Q: The target is V-type ATP synthase subunit F from Candidatus Heimdallarchaeota archaeon LC_3, possibly one domain of it, and the binder is an antibody Fv. Structures and outcomes alike are computed here, not measured, so they should not be read as experimental findings.

Target sequence: MRITAVADEQTCTWLKMSGIGQVHPINDPSEAGDILKQLAKDIDLAIVLITPEVAKANSRIVQANLAKKDVFPIMLELPIGETSSGLQDLISSALGIEFEL

Starting heavy and light chains, each numbered sequentially along the chain shown: VH: QVQLQQSGAELAKPGASVNLSCKASGYTFTDNPTHWVKQRPGQGLEWIGYIGAFLDRTSYNQQFKDKATLTADKSSSTAYMQLSRLTYEDSSVYYCARQDDVDENGYPAIDVWGTGTTVTVSS VL: DVLMTQIPLSLPVSLGDQASISCRSSQNLQIFNGANFFEWYLQKPGQSPKLLIYKASDRASGVPDRFSGSGSGTDFTLKISRVEAEDLGVYYCFQSLQSPKTFGSGTKLEIK

Predicted structure:
């Protein structure tokens, strides 16, 4: 299973440096809706990382994904003020297993 | 009505390539991944991979990564699989199939299959 | 790769019999929130496969209630309470959790 992201270009750059193999940079968070809908159907994904701005602009899609009980991927919001040092713990907690990037 | 129309039977020589098509109708093609499955005569099913047409995202069974290439044309709502460097082992029926959310919770499963394309590799 | 082992490979029955097909996966197919990424398909003679059961136990649309799926983790069972002629064919289990996605080898349900 794989991890991807939908975020601004700066966030995508540090996510790639932190070991996230594929990212989807966007300039305008409101443009992420169709991307998020399609990533939700990619059954090789475990997690789609999103910024708070992307989550806010696409709250319906994100809430619909969070309301799903039994499916991957999980749309996982990066906490406000989160640094790259907390990324592995965030992912491991969301998956319920120890995960190493 | 949701349908996947697969291209007609292919007869090819060893070493050649073939391009199989799968035209979607009755749904928005870019909303649903398309899977490809191989079935050799008298044998079981092998998963080849899938493509999501909106982002051109693919996933492959590693055994097929150098054999099969998955593409999609959004404008014609058609998924394609190219099989390269054909051998006799590639003689099979090849299915395309739609993934959809099959319950209210969005559980993803392959729910609609095409009728299959027979590929025969012979000298 | 996740190995999906089906037992039996051939299941001869009389119409009206009960039937039971087992599938064992080499890896746990249940995620931490309870879902099993496991399906049953039926391929009738001369036809494409059709989805019968998803999430190990939920019937797909239009599937009669004589089909029931059960099991969790690594051990799964499909039961048919009263076999009808339209139920004959090859049954495949399928796991969708791990890449590559994998099918079992099949169980042929056929008349004695």
């Amino acid at each position: 299973m794989r991890i991807t992201a939908v975020a601004d270009e700066q966030t995508c750059t540090w996510l790639k440096m932190s070991g996230i193999g594929q990212v989807h940079p966007i300039n305008d968070p409101s443009e992420a809706g169709d991307i998020l809908k399609q990533l939700a159907k990619d059954i090789d994904l475990a997690i789609v990382l999103i910024t708070p701005e992307v989550a806010k602009a696409n709250s319906r899609i994100v809430q619909a994904n969070l309301a799903k009980k039994d499916v991957f991927p999980i749309m996982l919001e990066l906490p406000i003020g989160e640094t790259s040092s907390g990324l592995q713990d965030l992912i491991s907690s969301a998956l319920g297993i120890e995960f190493e990037l | 009505q949701v349908q996947l129309q697969q291209s007609g039977a292919e007869l090819a020589k060893p070493g050649a390539s073939v391009n199989l098509s799968c035209k979607a109708s009755g749904y928005t093609f870019t909303d649903n991944p398309t899977h490809w499955v191989k079935q050799r005569p008298g044998q079981g099913l092998e998963w080849i991979g899938y493509i999501g047409a909106f982002l051109d995202r693919t996933s492959y069974n590693q055994q097929f990564k150098d054999k099969a290439t998955l593409t999609a044309d959004k404008s014609s709502s058609t998924a394609y699989m190219q099989l390269s460097r054909l051998t006799y082992e590639d003689s099979s029926v090849y299915y395309c199939a739609r993934q959809d959310d099959v319950d209210e919770n969005g559980y993803p499963a392959i729910d609609v299959w095409g009728t299959g394309t027979t590929v025969t590799v012979s000298s | 790769d996740v190995l999906m082992t089906q037992i039996p490979l051939s299941l001869p029955v009389s119409l009206g019999d009960q039937a039971s097909i087992s599938c064992r996966s080499s890896q746990n197919l249940q995620i931490f929130n309870g879902a099993n990424f496991f399906e049953w398909y039926l391929q009738k003679p001369g036809q494409s496969p059709k989805l019968l059961i998803y999430k190990a136990s939920d019937r797909a649309s239009g599937v009669p209630d004589r089909f029931s799926g059960s099991g969790s983790g690594t051990d799964f069972t499909l039961k048919i309470s009263r076999v009808e002629a339209e139920d004959l064919g090859v049954y495949y289990c399928f796991q969708s959790l791990q890449s590559p996605k994998t099918f079992g080898s099949g169980t042929k349900l056929e008349i004695k």

The first trial combines heavy R57W and heavy G106D. How does the pair fare?

A: It ranks worse than the starting design, which remains the current lead. In the lead, heavy Arg57, in the second heavy loop (H2), forms a salt bridge with target Asp42, hydrogen-bonds to target Gln22 and His24, and packs on target Leu39, despite sitting near the like-charged target Arg2. Heavy Gly106, in H3, only grazes target Lys68 and Val71. The model cannot place the variant reliably, so its new contacts are unknown. Tryptophan carries no charge to pair with Asp42, which may contribute, but the two replacements are not separated.

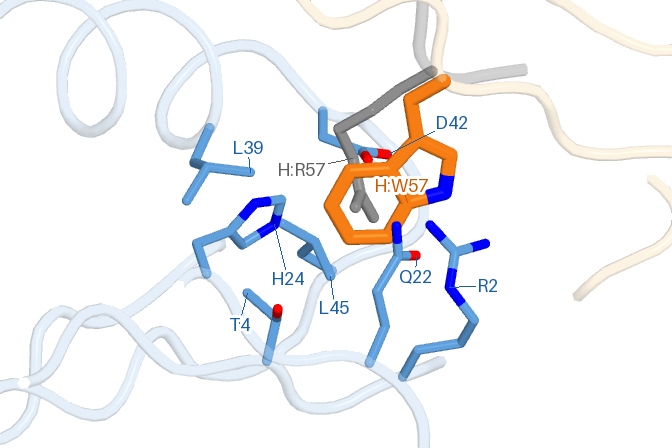
Close-up of heavy R57W, with the old side chain gray, the new one orange and target residues, including Gln22, His24 and Asp42, blue. Each close-up shows one of several predicted models, with close polar atoms joined by dashes; a bond that most other predictions lack is treated as absent in the text.

Q: What about heavy S59D together with heavy Y107F?

A: The predicted effect is negative, and neither replacement is kept. Heavy Ser59 (H2) hydrogen-bonds to target Asp44, while heavy Tyr107 (H3) packs on target Val71. No dependable pose shows what replaces those contacts. Aspartate at 59 would put one acid near another, a plausible source of repulsion, though the phenylalanine could also matter.

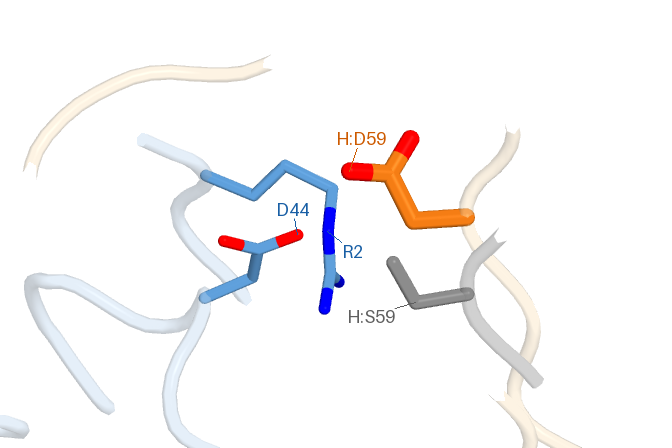
Close-up of heavy S59D, with target Arg2 and Asp44.

Q: Next come heavy D31N and light S99G.

A: This pair scores below the current lead. Heavy Asp31, in H1, reaches target Lys41 through a hydrogen bond from its backbone, not its side chain. Light Ser99, in L3, is only marginally in touch with target Asp44. The variant's pose is too uncertain to read. Asparagine does remove a negative charge close to a lysine, but the contacts alone do not settle the cause.

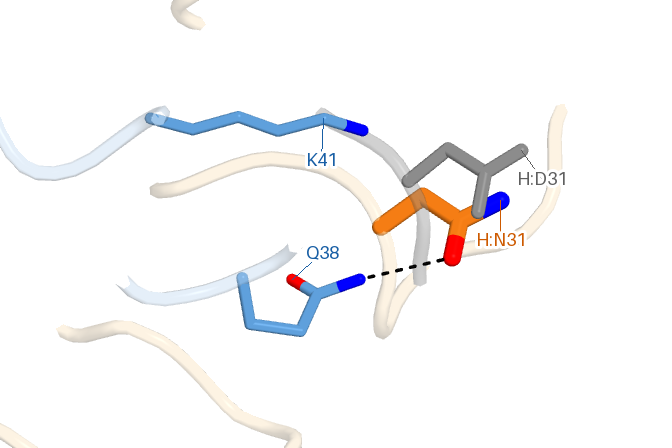
Close-up of heavy D31N, with target Gln38 and Lys41.

Q: And heavy H35E with light F37W?

A: The combination is predicted to bind worse. Heavy His35 (H1) has slight contact with target Ile43, and light Phe37 (L1) packs on target Val71 and Phe72. How the new side chains sit cannot be said with confidence. A charged glutamate suits the neighborhood of a greasy isoleucine poorly, which may be part of the answer; the larger tryptophan is not ruled out.

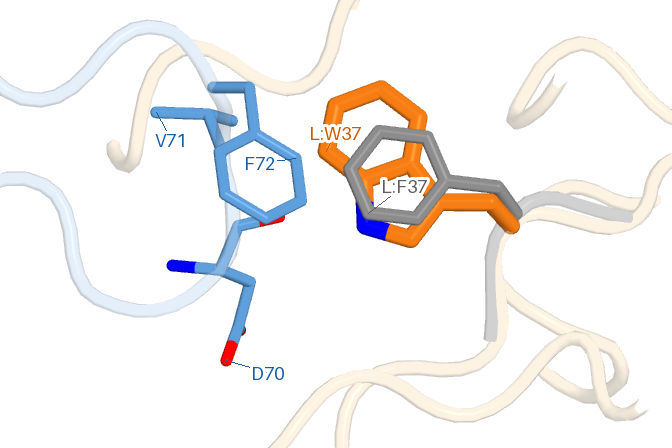
Close-up of light F37W, the variant laid onto the earlier design's pose, with target Asp70, Val71 and Phe72.

Q: Heavy G106A and light F32S are tried together. What happens?

A: They rank worse, leaving the starting design in front. Light Phe32, in L1, packs on target Ile74 and Leu95, whereas heavy Gly106 has only faint contact with target Lys68 and Val71. The variant's arrangement is unresolved. Serine is small and polar, so it probably serves that hydrophobic patch less well, but the alanine was changed in at the same time.

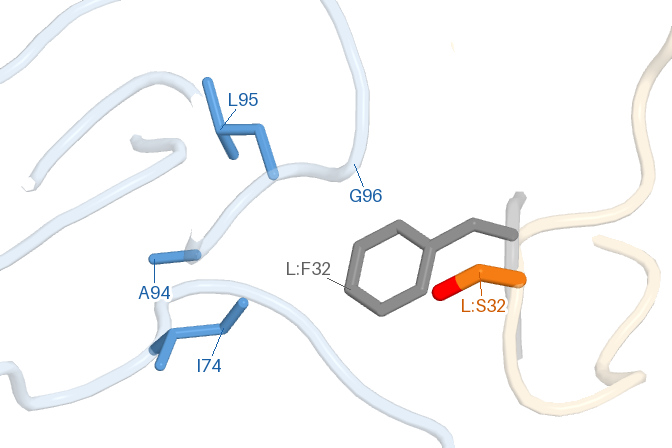
Close-up of light F32S, with target residues including Ile74 and Leu95.

Q: Now a single replacement, heavy D31R.

A: It scores below the current lead. Here nothing else changes, so the loss belongs to position 31. The original residue's backbone hydrogen bond goes to target Lys41, and arginine would bring a positive charge towards that lysine. Repulsion is a reasonable inference, but without a trustworthy variant pose it remains only that.

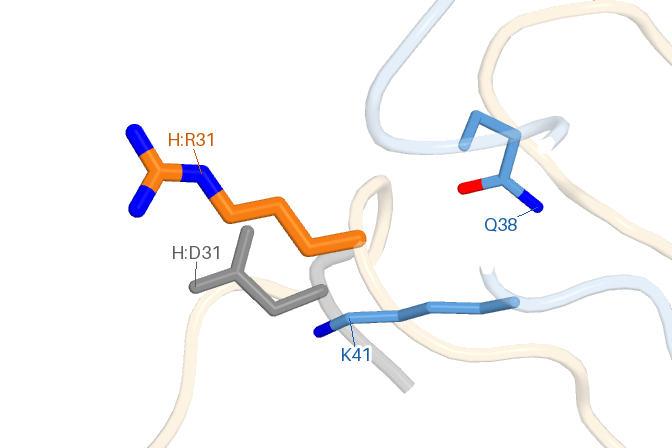
Close-up of heavy D31R, with target Gln38 and Lys41.

Q: Heavy Y50M is also tested alone. Does it help?

A: No, the predicted effect is negative. Heavy Tyr50 (H2) hydrogen-bonds to target Asp42 and to the backbone of target Asp44, and packs across Asp42, Ile43 and Asp44. Methionine is hydrophobic but has no hydroxyl, so losing those polar contacts is the likely cost. The model gives no firm view of what methionine does instead.

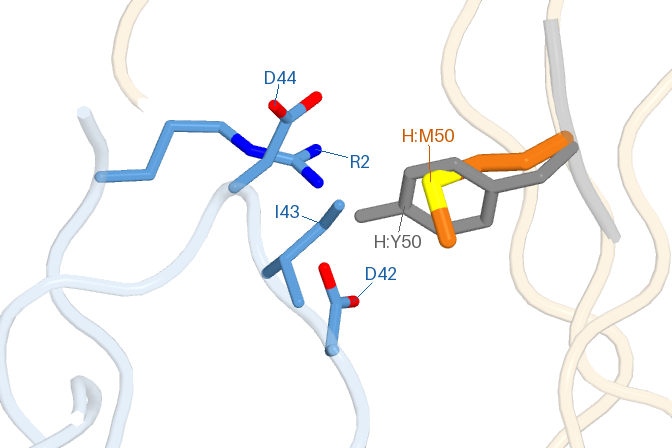
Close-up of heavy Y50M, the variant laid onto the earlier design's pose, with target Arg2, Asp42, Ile43 and Asp44.

Q: The next trial pairs heavy R57T with light A35L.

A: This variant ranks worse, and the starting design still leads. Heavy Arg57 again gives up its place beside target Asp42, Gln22, His24 and Leu39; light Ala35, in L1, packs on target Asp70. The resulting interface is not confidently modelled. Threonine is shorter and uncharged, so it cannot keep the salt bridge to Asp42, but the bulkier leucine may share the blame.

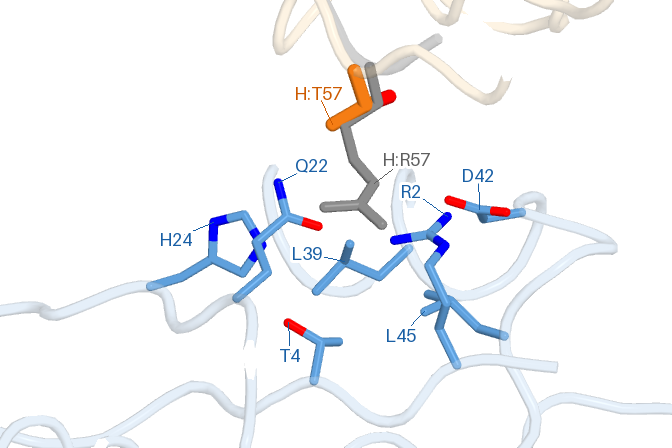
Close-up of heavy R57T, with target residues including Gln22, His24, Leu39 and Asp42.

Q: Consider heavy P108L with light N33D.

A: The pair ranks far better and becomes the current lead, so both replacements are carried forward. In H3, heavy Pro108 packs on target Ile43; Leu108 packs on both Ile43 and Lys41. In L1, light Asn33 hydrogen-bonds to the backbone of target Lys69, while Asp33 merely brushes target Asp70. Elsewhere, heavy Arg57 now packs on target Gln22 and His24, and the backbone of heavy Thr58 hydrogen-bonds to target Arg2, though some heavy-chain contacts with Lys41 and Asp44 disappear. Leucine's hydrophobic bulk probably helps, but the trial does not isolate it.

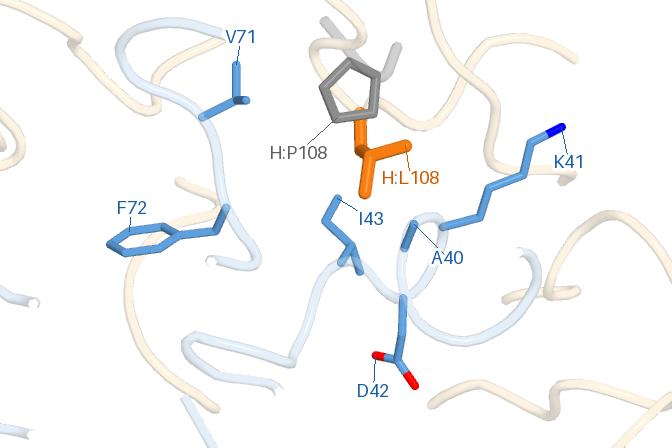
Close-up of heavy P108L, with target residues including Lys41 and Ile43.

Q: From that lead, what do heavy L108V and light F37W do?

A: They are predicted to bind far worse, and Leu108 and Phe37 stay. In the lead, Leu108 packs on target Lys41 and Ile43, and Phe37 packs on target Phe72. The variant has no reliable pose. Valine is smaller than leucine and may fill less of the space by Ile43, yet tryptophan arrives with it, so the large drop cannot be assigned to either.

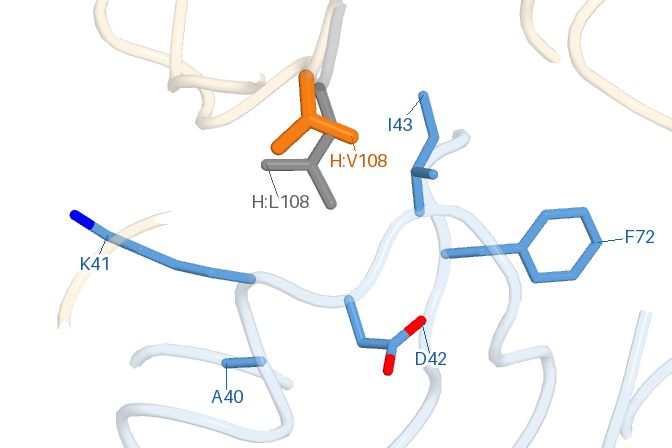
Close-up of heavy L108V, the variant laid onto the earlier design's pose, with target residues including Lys41 and Ile43.

Q: Heavy Y50D and light D33E come next.

A: This trial scores far below the current lead. Tyr50 hydrogen-bonds to target Arg2 and Asp42 and packs on Asp42 and Asp44; Asp50 instead lies close to the like-charged Asp44. Heavy Arg57 shifts its salt bridge to Asp44 and loses its hydrogen bonds to Gln22 and His24. Light Glu33 touches target Asp70 as slightly as Asp33 did. Acid facing acid probably hurts, though the light-chain replacement is not excluded.

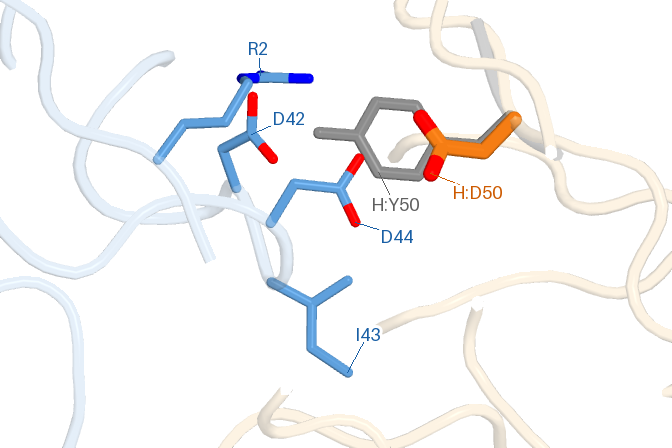
Close-up of heavy Y50D, with target Arg2, Asp42, Ile43 and Asp44.

Q: How about heavy P33F plus light F37Y?

A: The predicted effect is positive, and both enter the current lead. Heavy Pro33 (H1) hardly meets target Lys41, whereas Phe33 packs on target Gln38, Lys41 and Asp42. Light Tyr37 keeps the packing on target Phe72, adds Met1, and hydrogen-bonds to the backbone of Phe72. The backbones of heavy Thr30, Phe54 and Leu55 also gain hydrogen bonds to Gln38, while Arg57 loses its packing on Gln22 and His24. Larger aromatic contact at 33 and a new hydroxyl at 37 both look useful; their shares are unknown.

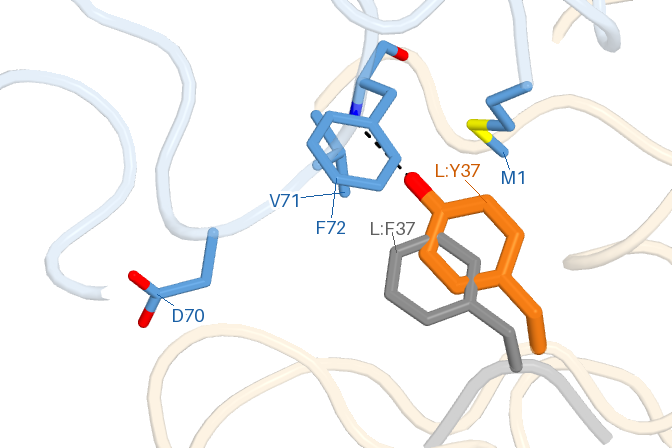
Close-up of light F37Y, with target Met1, Asp70, Val71 and Phe72.

Q: Can heavy Y50F and light S96G improve on it?

A: They rank worse. Phe50 still packs on target Ile43 and Asp44 but drops the hydrogen bonds to Arg2 and Asp42. Light Gly96, in L3, retains only a trace of Ser96's packing on Ile43. Heavy Arg57 also loses hydrogen bonds to Gln22 and His24. The missing tyrosine hydroxyl is a likely contributor, with the smaller glycine as a possible second.

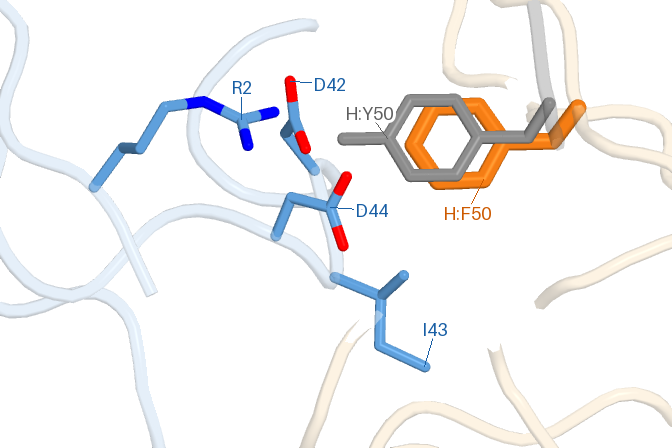
Close-up of heavy Y50F, with target Arg2, Asp42, Ile43 and Asp44.

Q: Heavy G52N and light S96F are next.

A: The pair scores below the current lead despite some apparent gains. In H2, Asn52 forms a hydrogen bond to target Gln38 where Gly52 had little contact, and light Phe96 still packs on target Ile43. Meanwhile heavy Phe33 stops packing on Gln38, and Tyr50 trades hydrogen bonds to Arg2 and Asp42 for one to Asp44. These mixed changes do not clearly explain the result.

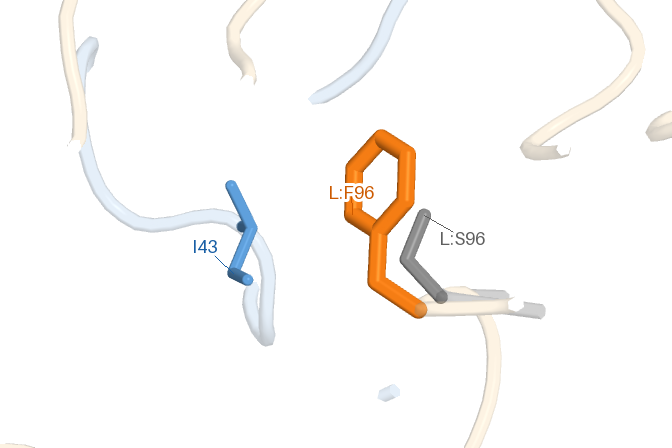
Close-up of light S96F, with target Ile43.

Q: What follows from heavy L108F and light L97N?

A: A far worse rank, so both leucines remain. Phe108 keeps its packing on target Lys41 but loses Ile43. Light Leu97, in L3, packs on target Met1 and Phe72; Asn97 just skims Met1. A polar asparagine probably suits that hydrophobic pair less well, but the two losses occur together.

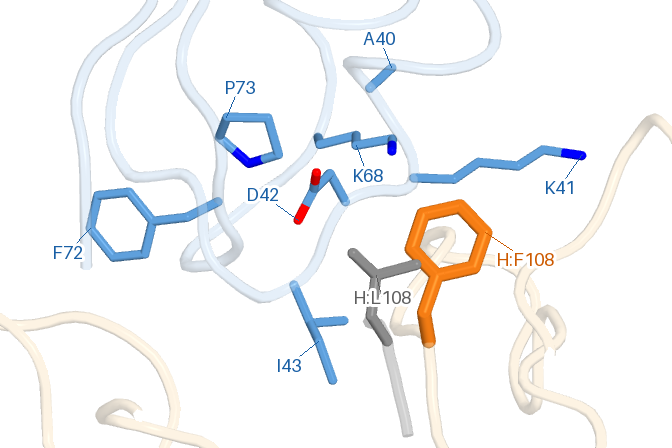
Close-up of heavy L108F, with target residues including Lys41, Ile43 and Phe72.

Q: Light G34A is tried by itself.

A: It ranks better and joins the current lead. Gly34, in L1, has minimal contact with target Asp70, while Ala34 packs on target Phe72. Light Phe32 also gains packing on target Ile97, and the backbone of heavy Asn32 a hydrogen bond to Gln38. Heavy Tyr50 now hydrogen-bonds to Asp44 instead of Arg2 and Asp42. The added methyl group offers a little hydrophobic surface to Phe72, a modest but plausible reason for the gain.

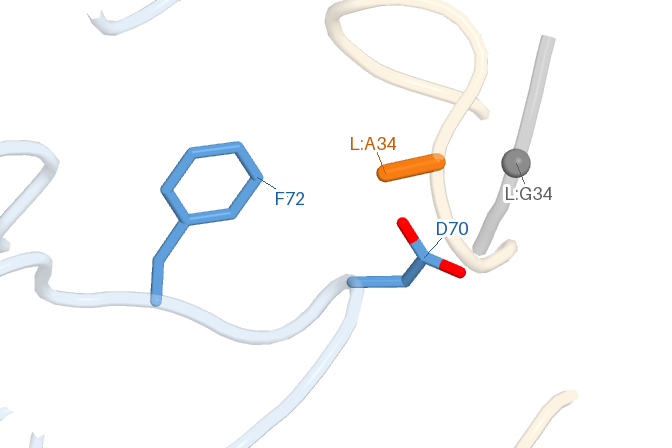
Close-up of light G34A, the old binder laid onto the new pose, with target Asp70 and Phe72.

Q: What does light A35P do, one position along?

A: Alone, it is predicted to bind far worse. Pro35 actually packs on target Val71, where Ala35 only grazes Asp70. On the heavy chain, Asp31 stops packing on target Lys37, Asn32 loses its backbone hydrogen bond to Gln38, and Tyr50 returns to Arg2 and Asp42. The contacts do not account for so large a drop.

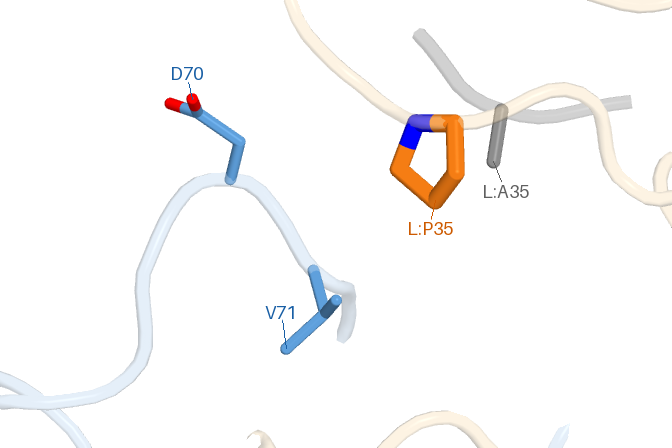
Close-up of light A35P, with target Asp70 and Val71.

Q: And heavy R57A, also alone?

A: It ranks worse, so Arg57 stays. The arginine's salt bridge with target Asp42 and hydrogen bond to Gln22 vanish, leaving Ala57 in slight contact with Asp42. Tyr50 and Ser59 pick up hydrogen bonds to Asp42 and Asp44 respectively, evidently without making up the difference. Losing the positive charge opposite Asp42 is the simplest inference, even though it also relieves the crowding with Arg2.

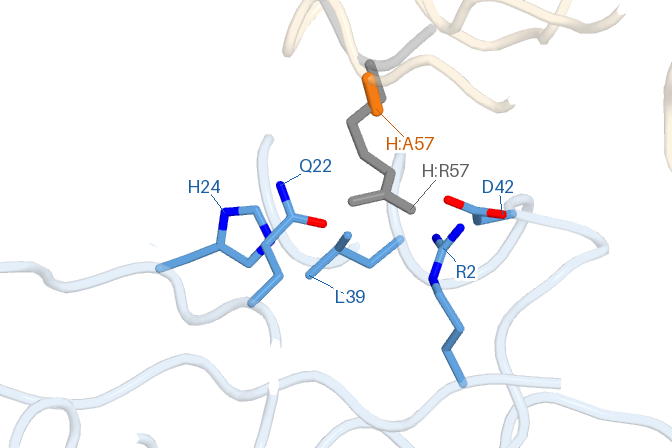
Close-up of heavy R57A, with target Arg2, Gln22, His24, Leu39 and Asp42.

Q: Which design finishes as the overall best?

A: The lead set by light G34A, which ranks far better than the start. It carries heavy P33F and P108L with light N33D, G34A and F37Y.

Final heavy and light chains: VH: QVQLQQSGAELAKPGASVNLSCKASGYTFTDNFTHWVKQRPGQGLEWIGYIGAFLDRTSYNQQFKDKATLTADKSSSTAYMQLSRLTYEDSSVYYCARQDDVDENGYLAIDVWGTGTTVTVSS VL: DVLMTQIPLSLPVSLGDQASISCRSSQNLQIFDAANYFEWYLQKPGQSPKLLIYKASDRASGVPDRFSGSGSGTDFTLKISRVEAEDLGVYYCFQSLQSPKTFGSGTKLEIK

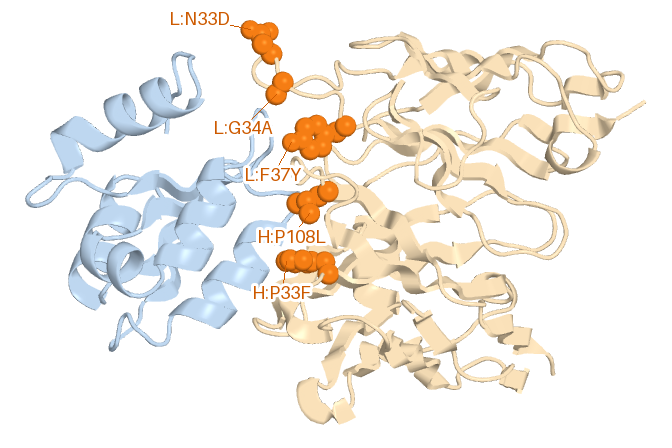
The whole final complex, target pale blue and binder pale orange, with side chains that differ from the start as orange spheres.

Q: What does this target want from a binder?

A: The predictions favor a positive charge at heavy 57, facing target Asp42: tryptophan, threonine and alanine all rank worse there, alanine on its own. They favor tyrosine at heavy 50, near Asp42 and Asp44, since methionine alone loses ground, as do phenylalanine and aspartate in pairs. At heavy 108, leucine against Lys41 and Ile43 looks best, ahead of proline, valine and phenylalanine, though always in paired trials. Phenylalanine at heavy 33 and tyrosine at light 37 succeed together, so their separate worth is open; tryptophan at light 37 fails in both its pairs.

Along the light chain, hydrophobic side chains at 32 and 97 suit the patch around target Met1, Phe72, Leu95 and Ile97, with polar substitutes losing in pairs. Alanine at 34 helps by itself, and alanine at 35 is best left alone. Acids near Asp44 are worth avoiding, as is arginine at heavy 31 near Lys41. Aspartate at light 33 rides along with a large gain, but its own value is unproven.